Scientist: What surface does this 80-residue minibinder cover on CowN, the N(2)-fixation sustaining protein of Cereibacter sphaeroides?

The target is: MNDQTPDRYVTFLGLDCDAKADRLMDMLAVRIQEDDSRWVGYFRQKLAEKERMATDNLHFVGSQINSLYSYFEELEDADALDLLWHLEHNCC

The starting binder is: PDYHEMRMVVYSVVGDEGPAGEAVYRIARDAVENASEEEAERILRGALEALFGPEDRAFIERALRRLMRAYRSFRRQLAQ

A model of the two together, with the target as the first chain:
């Protein structure tokens, strides 16, 4: 069978989305460990709620999109902002 | 809506946790609860200009863009 085009270009948006959310959460974890602003208390509270509710990373990113944008914008973290933009527009 | 989140977002967007930032937060909260998107944009632009001065157009437009992003998101949460 020589059907190379459709299978070769199939997009796995669901897998990309979960992997991207996992990466963003890792970036967040690093930043809040380095930080002593009001954002630390805020995100620690939200992460505790996430654990209690067993919410996955993609859901957390979607529910916290405003706070995540604001935090990474304040930090001027271009890589996190780019990743967040893709999550917002392709996943959430 | 999570009003703690909204306050944090507004303070960060405007770069002010003092009276001016609190005023923008209260105006934004009211707009999320009571205003259409077009009305909210006019209200928030006016507030930014009144509280931070109208001359720094780059700040006003950046802050307004970010506030309207937040407005749309919190409005969706409110509708659920």
């Amino acid at each position: 069978m020589n059907d190379q085009t459709p299978d070769r270009y199939v997009t796995f948006l669901g897998l990309d989305c979960d992997a991207k959310a996992d990466r963003l959460m890792d970036m967040l974890a690093v930043r809040i460990q380095e930080d002593d602003s009001r954002w630390v208390g805020y995100f620690r509270q939200k992460l505790a709620e996430k654990e209690r509710m067993a919410t996955d990373n993609l859901h957390f990113v979607g529910s916290q999109i405003n706070s995540l944008y604001s935090y990474f914008e304040e930090l001027e973290d271009a890589d996190a902002l780019d990743l967040l933009w893709h999550l917002e527009h392709n996943c959430c | 809506p999570d009003y703690h989140e909204m306050r944090m977002v507004v303070y960060s967007v405007v770069g002010d946790e003092g009276p001016a930032g609190e005023a923008v937060y209260r105006i934004a909260r009211d707009a999320v609860e009571n205003a259409s998107e077009e009305e909210a944009e006019r209200i928030l632009r006016g507030a930014l200009e009144a509280l931070f001065g109208p001359e720094d157009r780059a700040f006003i437009e950046r802050a307004l863009r970010r506030l309207m992003r937040a407005y749309r998101s919190f409005r969706r949460q409110l509708a659920q």

Colleague: A helical patch, with aromatic W39 and Y42, polar N66 and S67, and charged R38, K46, E73 and E74. The binder meets it mainly through helices 1 and 4. All structures and binding changes here are computed, and none is confirmed by measurement. Each step is compared with the template, the best design so far.

Scientist: The binder's E5, in helix 1, rests against target Y42 and S67 and hydrogen-bonds to the S67 backbone. Does E5H reduce predicted affinity?

Colleague: No, predicted affinity seems steady, so the template stays. H5 has no stable contact and the binder sits differently, so this says little about the original site.

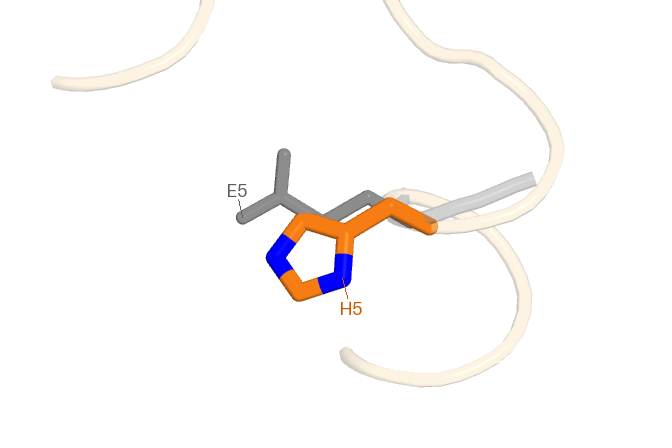
E5H, with the old binder overlaid on the new pose, the old side chain gray and the new orange; target residues, otherwise blue, are too distant to appear. Here and below, any dashes link polar atoms that lie close in one sampled model; the discussion ignores those that don't recur across predictions.

Scientist: Binder H4, in helix 1, lies against target Y42. Does H4Y represent an improvement?

Colleague: Yes, a predicted improvement, and it becomes the template. Y4 keeps that contact, hydrogen-bonds to the Y42 backbone and reaches target Q45. The larger ring probably covers this surface better.

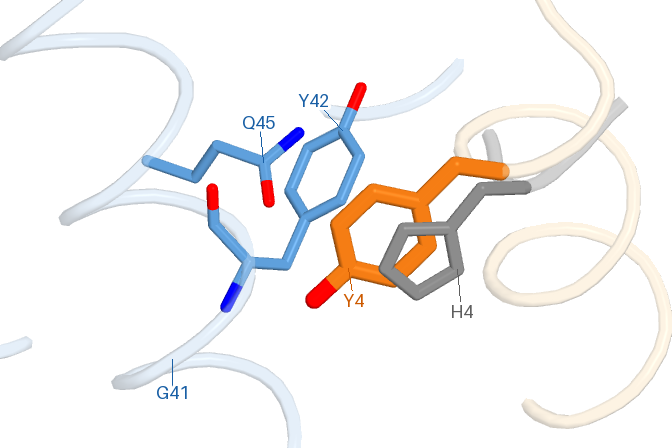
H4Y beside target G41, Y42 and Q45.

Scientist: Y4E/V9T/A63D changes that tyrosine, binder V9, which meets target N66 and S70, and helix 4's A63, which has no lasting contact. What's it likely to do to binding?

Colleague: Likely diminish it greatly. E4 retains only the Y42 packing, T9 merely grazes the target and D63 stays unengaged. Lost packing is a plausible cause, though no mutation is isolated.

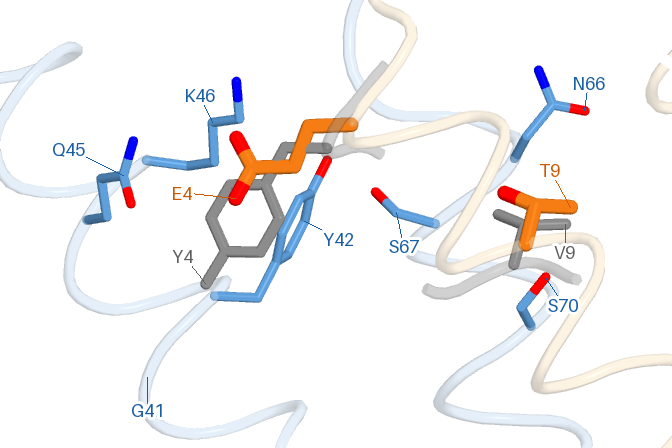
Y4E and V9T near target Y42, Q45, N66 and S70.

Scientist: Binder D2, in a loop, forms a salt bridge with target K46, while helix 1's S12 touches target W39 and hydrogen-bonds to E74 and the S70 backbone. Does changing both along with Y4, in D2L/Y4W/S12W, weaken the interaction?

Colleague: Yes, the predicted interaction weakens sharply. No reliable pose emerges, so contacts cannot explain why.

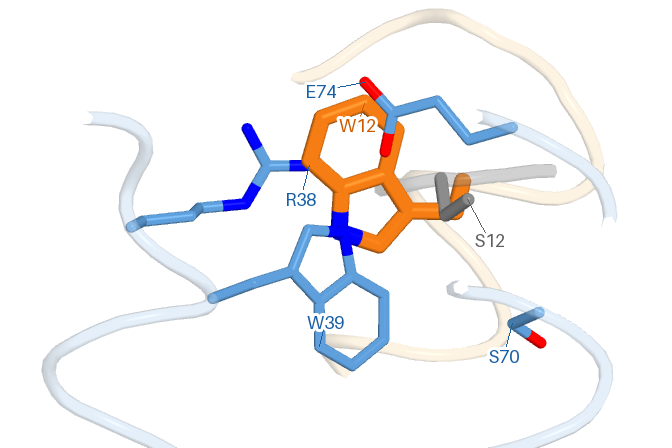
S12W with target R38, W39, S70 and E74.

Scientist: Binder E5 still meets target Y42 and S67, V9 meets N66 and S70, and helix 1's Y11 brushes target R38. Characterise the effect of E5Q/V9I/Y11E.

Colleague: Slightly favourable: predicted binding improves, and all three enter the template. Q5 hydrogen-bonds to target Y42 and Q64, I9 adds packing against S67, and E11 pairs with R38, although binder S12 loses its bond to S70. Glutamine can donate hydrogen bonds and isoleucine offers more surface, but the credit cannot be divided.

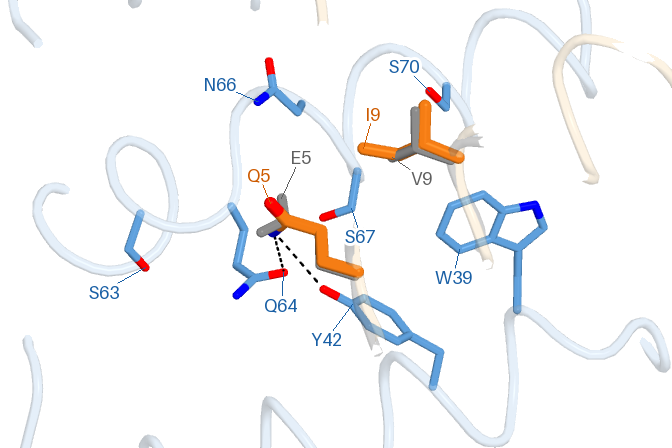
E5Q and V9I among target Y42, Q64, N66, S67 and S70.

Scientist: Q5L removes the amide bonding to target Y42 and Q64. Is it enhancing, neutral or detrimental?

Colleague: Detrimental, by prediction. L5 nestles against target W39, Y42 and S67 but cannot make those bonds, and binder I9, S12 and E17 lose some packing. Hydrophobic contact seems a poor substitute here.

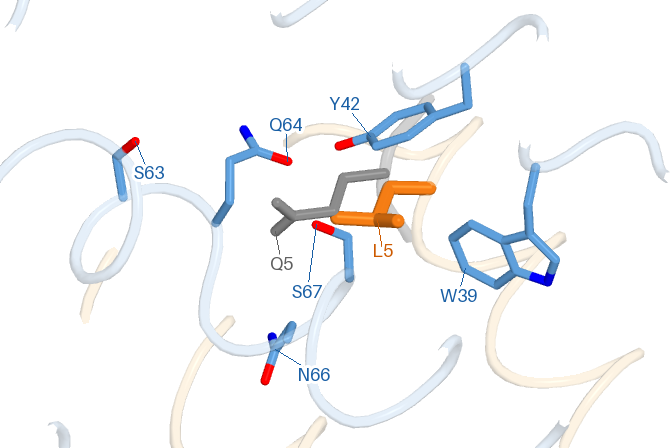
Q5L near target W39, Y42, Q64 and S67.

Scientist: Binder I9 spans target N66, S67 and S70, E11 pairs with R38, and helix 1's V14 has no stable partner. Does I9T/E11L/V14L reduce predicted affinity?

Colleague: No, it seems steady in the model, and the template stays. T9 keeps only N66, and L11 scarcely reaches R38. Rearranged hydrogen bonds may compensate: binder D2 bonds to target Q64, while Q5 trades its bonds to Y42 and Q64 for the N66 backbone.

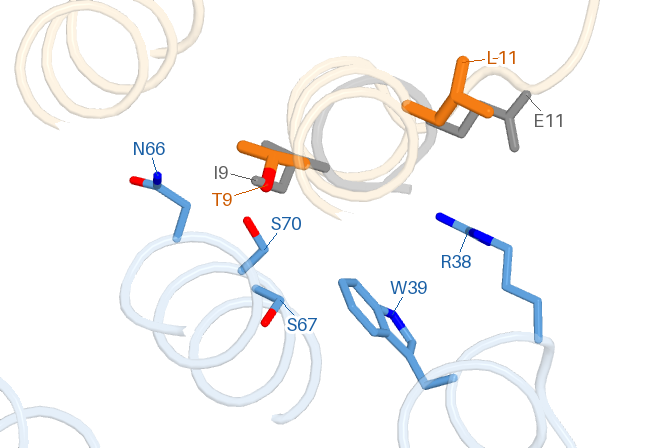
I9T and E11L with target R38, N66, S67 and S70.

Scientist: Binder S12 contacts target W39 and E74, loop residue E17 forms a salt bridge with R38, and helix 4's S73 hydrogen-bonds to N66. Is S12I/E17Y/S73Y an improvement?

Colleague: No, a large predicted regression. I12 and Y17 keep touching their partners but lose the hydrogen bond and salt bridge. Y73 leans on N66 and bonds to the target's S63 backbone. Binder M8 and I9 lose some packing, so added bulk may disturb the fit.

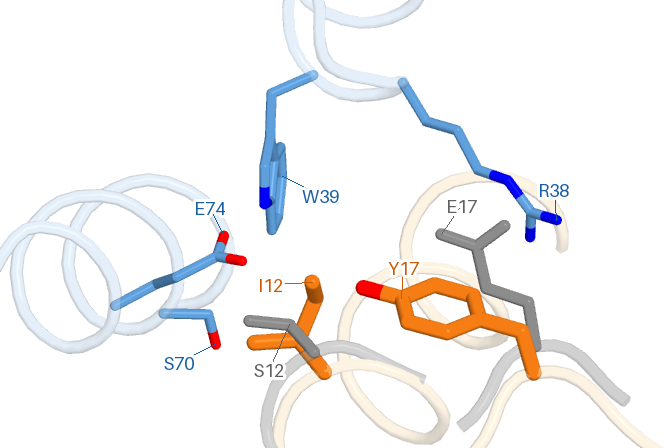
S12I and E17Y beside target R38, W39, S70 and E74.

Scientist: Binder Y4 now lies against target Y42 and Q45. What's Y4W likely to do?

Colleague: Likely enhance binding slightly, the prediction says, and W4 joins the template. Its partners are the same, so the broader ring may simply cover them better.

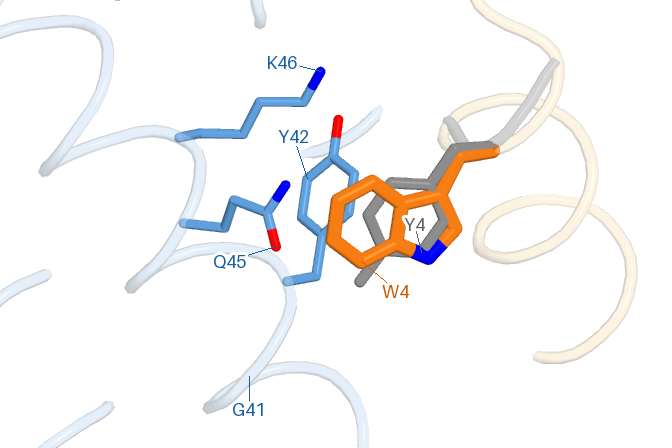
Y4W beside target G41, Y42, Q45 and K46.

Scientist: Does E11F, replacing the binder glutamate paired with target R38, weaken the interaction?

Colleague: Yes, it weakens the modelled interaction. F11 hardly touches R38, and binder R7 now sits near that like charge. The lost salt bridge, the ring's bulk or repulsion could contribute.

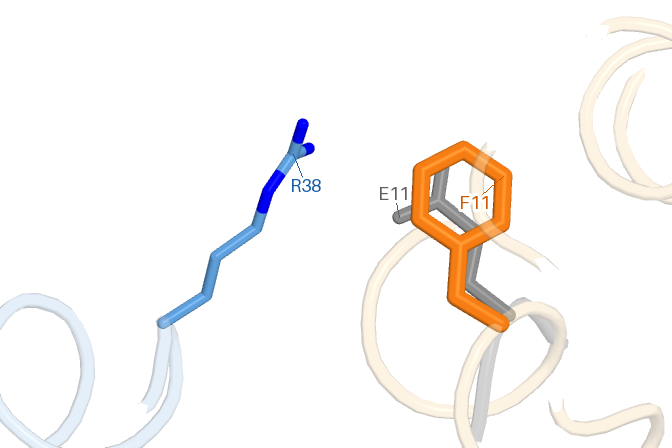
E11F beside target R38.

Scientist: Binder E17 both lies against target R38 and pairs with its charge. Characterise E17D.

Colleague: Neutral: predicted binding is essentially unaltered, and E17 stays. Aspartate preserves both interactions, so a shorter acid apparently suffices.

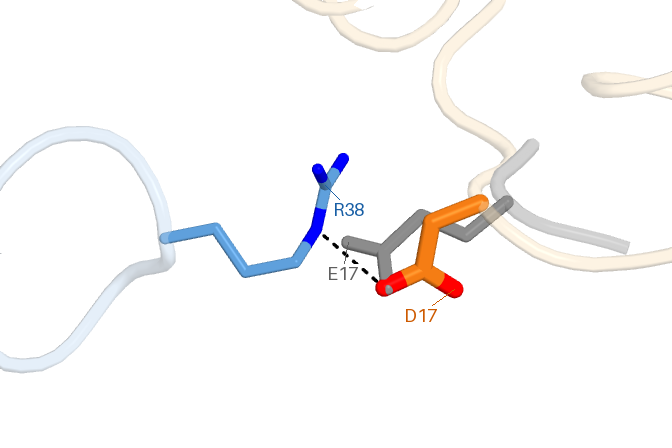
E17D beside target R38.

Scientist: In helix 4, binder R69 lies on target Y69 and pairs with E73, while F74 skims N66. Classify I9T/R69E/F74L, which also changes the isoleucine over N66, S67 and S70.

Colleague: Strongly detrimental in the prediction, with no dependable pose. E69 might repel target E73, but that is inference, and the other mutations may contribute.

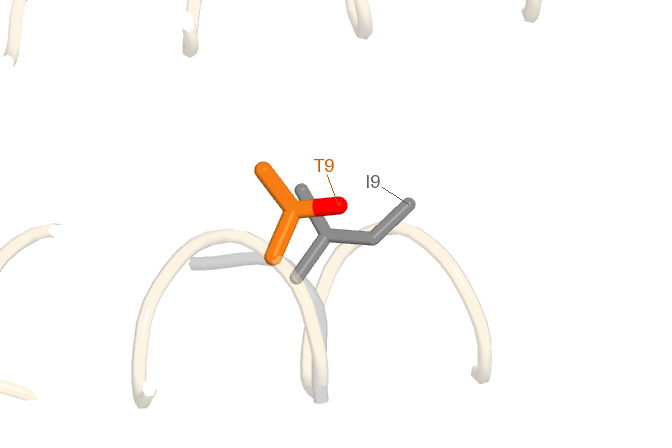
I9T, with the old binder overlaid on the new pose and no target residue near enough to draw.

Scientist: Binder W4 covers target Y42 and Q45, Q5 bonds to Y42 and Q64, and S73 bonds to N66. Does W4E/Q5E/S73W reduce predicted affinity?

Colleague: Yes, predicted affinity seems to decrease. E4 loses Q45, E5 bonds to target S67 instead, and W73 exchanges its hydrogen bond for packing against target S63, I65 and N66. The new contacts apparently fail to repay the losses.

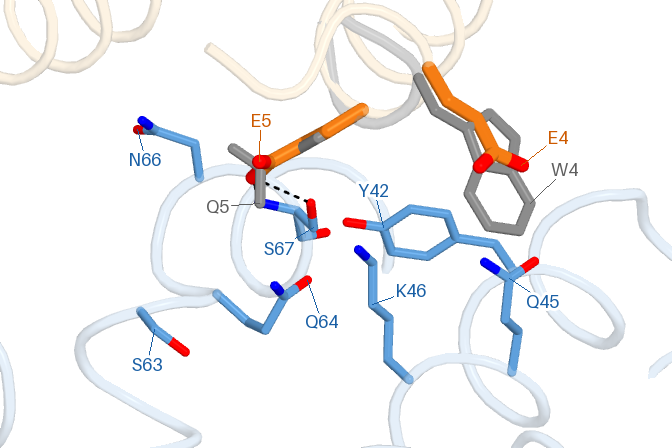
W4E and Q5E near target Y42, Q45, Q64 and S67.

Scientist: E11A trims away the binder acid paired with target R38. Is that an improvement?

Colleague: No, predicted binding is neither better nor worse, and E11 stays. A11 scarcely contacts R38, so this salt bridge looks dispensable. E11F's penalty probably owes more to the ring than to lost charge alone.

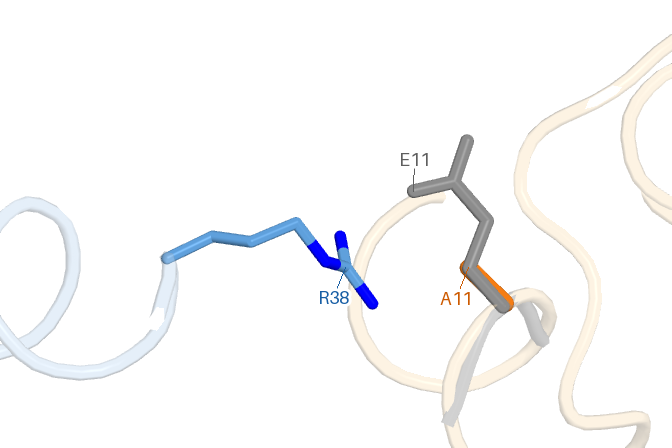
E11A beside target R38.

Scientist: Binder D2 still pairs with target K46. What's D2W likely to do?

Colleague: It's expected to diminish binding greatly. W2 finds no stable partner, and binder Q5 swaps its bonds to Y42 and Q64 for target S67. The salt bridge may anchor this end of the binder.

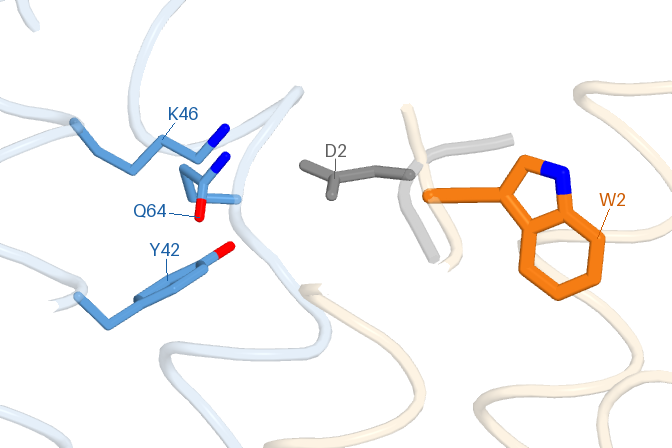
D2W with target Y42, K46 and Q64.

Scientist: Binder M8, in helix 1, sits against target R38, W39 and Y42, with E11 at R38 and S12 at W39 and E74. Does M8Y/E11W/S12W weaken the interaction?

Colleague: Yes, severely, according to the prediction. There is no trustworthy pose to inspect, but three large rings could overcrowd this helix face.

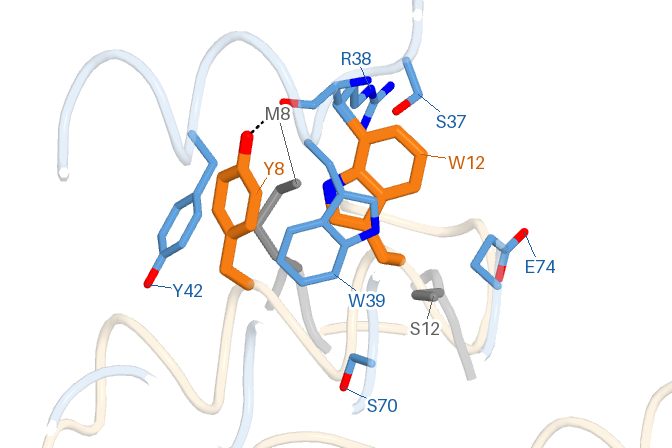
M8Y and S12W among target R38, W39, Y42 and E74.

Scientist: Characterise Q5R, replacing the binder glutamine that bonds to target Y42 and Q64.

Colleague: Very unfavourable: predicted binding suffers greatly, and the pose becomes uncertain. Arginine's length or positive charge may not suit this site.

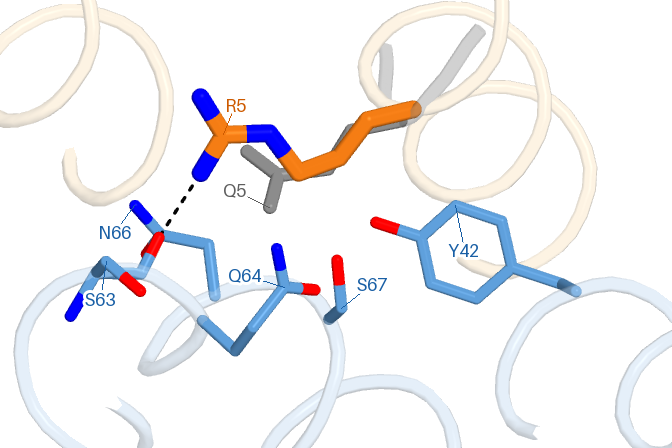
Q5R near target Y42, Q64 and S67.

Scientist: Binder W4 meets target Y42 and Q45, Q5 bonds to Y42 and Q64, and I9 covers N66, S67 and S70. How would you classify W4H/Q5E/I9T?

Colleague: Strongly detrimental, as computed. H4 and T9 make only glancing contact, E5 packs without hydrogen bonds, and binder M8 and S12 lose packing against Y42 and W39, respectively. Several losses probably add up.

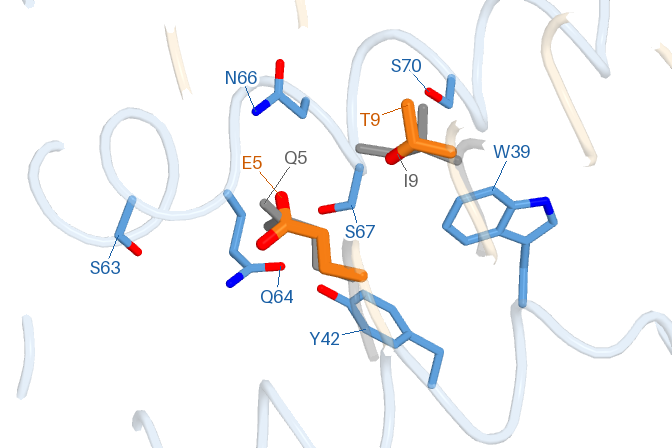
Q5E and I9T among target Y42, Q64, N66, S67 and S70.

Scientist: Which design is best overall?

Colleague: The one carrying H4W/E5Q/V9I/Y11E, which has a confidently modelled interface and is predicted to bind far better than the start.

Its sequence is: PDYWQMRMIVESVVGDEGPAGEAVYRIARDAVENASEEEAERILRGALEALFGPEDRAFIERALRRLMRAYRSFRRQLAQ

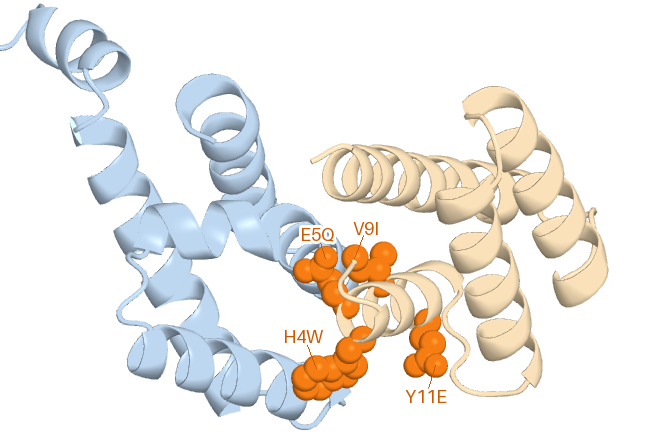
The final complex, with the target pale blue, the binder pale orange and side chains that differ from the start as orange spheres.

Scientist: So what does this target want from a binder?

Colleague: The predictions favour a large aromatic at binder position 4 against target Y42 and Q45, glutamine at 5 among polar partners, and aspartate at 2 facing K46. Single mutations support each. Either acid serves at 17 beside R38, while 11 accepts glutamate or alanine but fares worse with phenylalanine.

The remaining contacts are less well tested: hydrophobic M8 and I9 supply packing, small polar S12 and S73 bond to target E74 and N66, and binder R66 and R69 pair with target E73. The predictions disfavour tryptophan at 2 and leucine or arginine at 5. They also disfavour combinations that shrink position 4, enlarge the serines or reverse the charge at 69.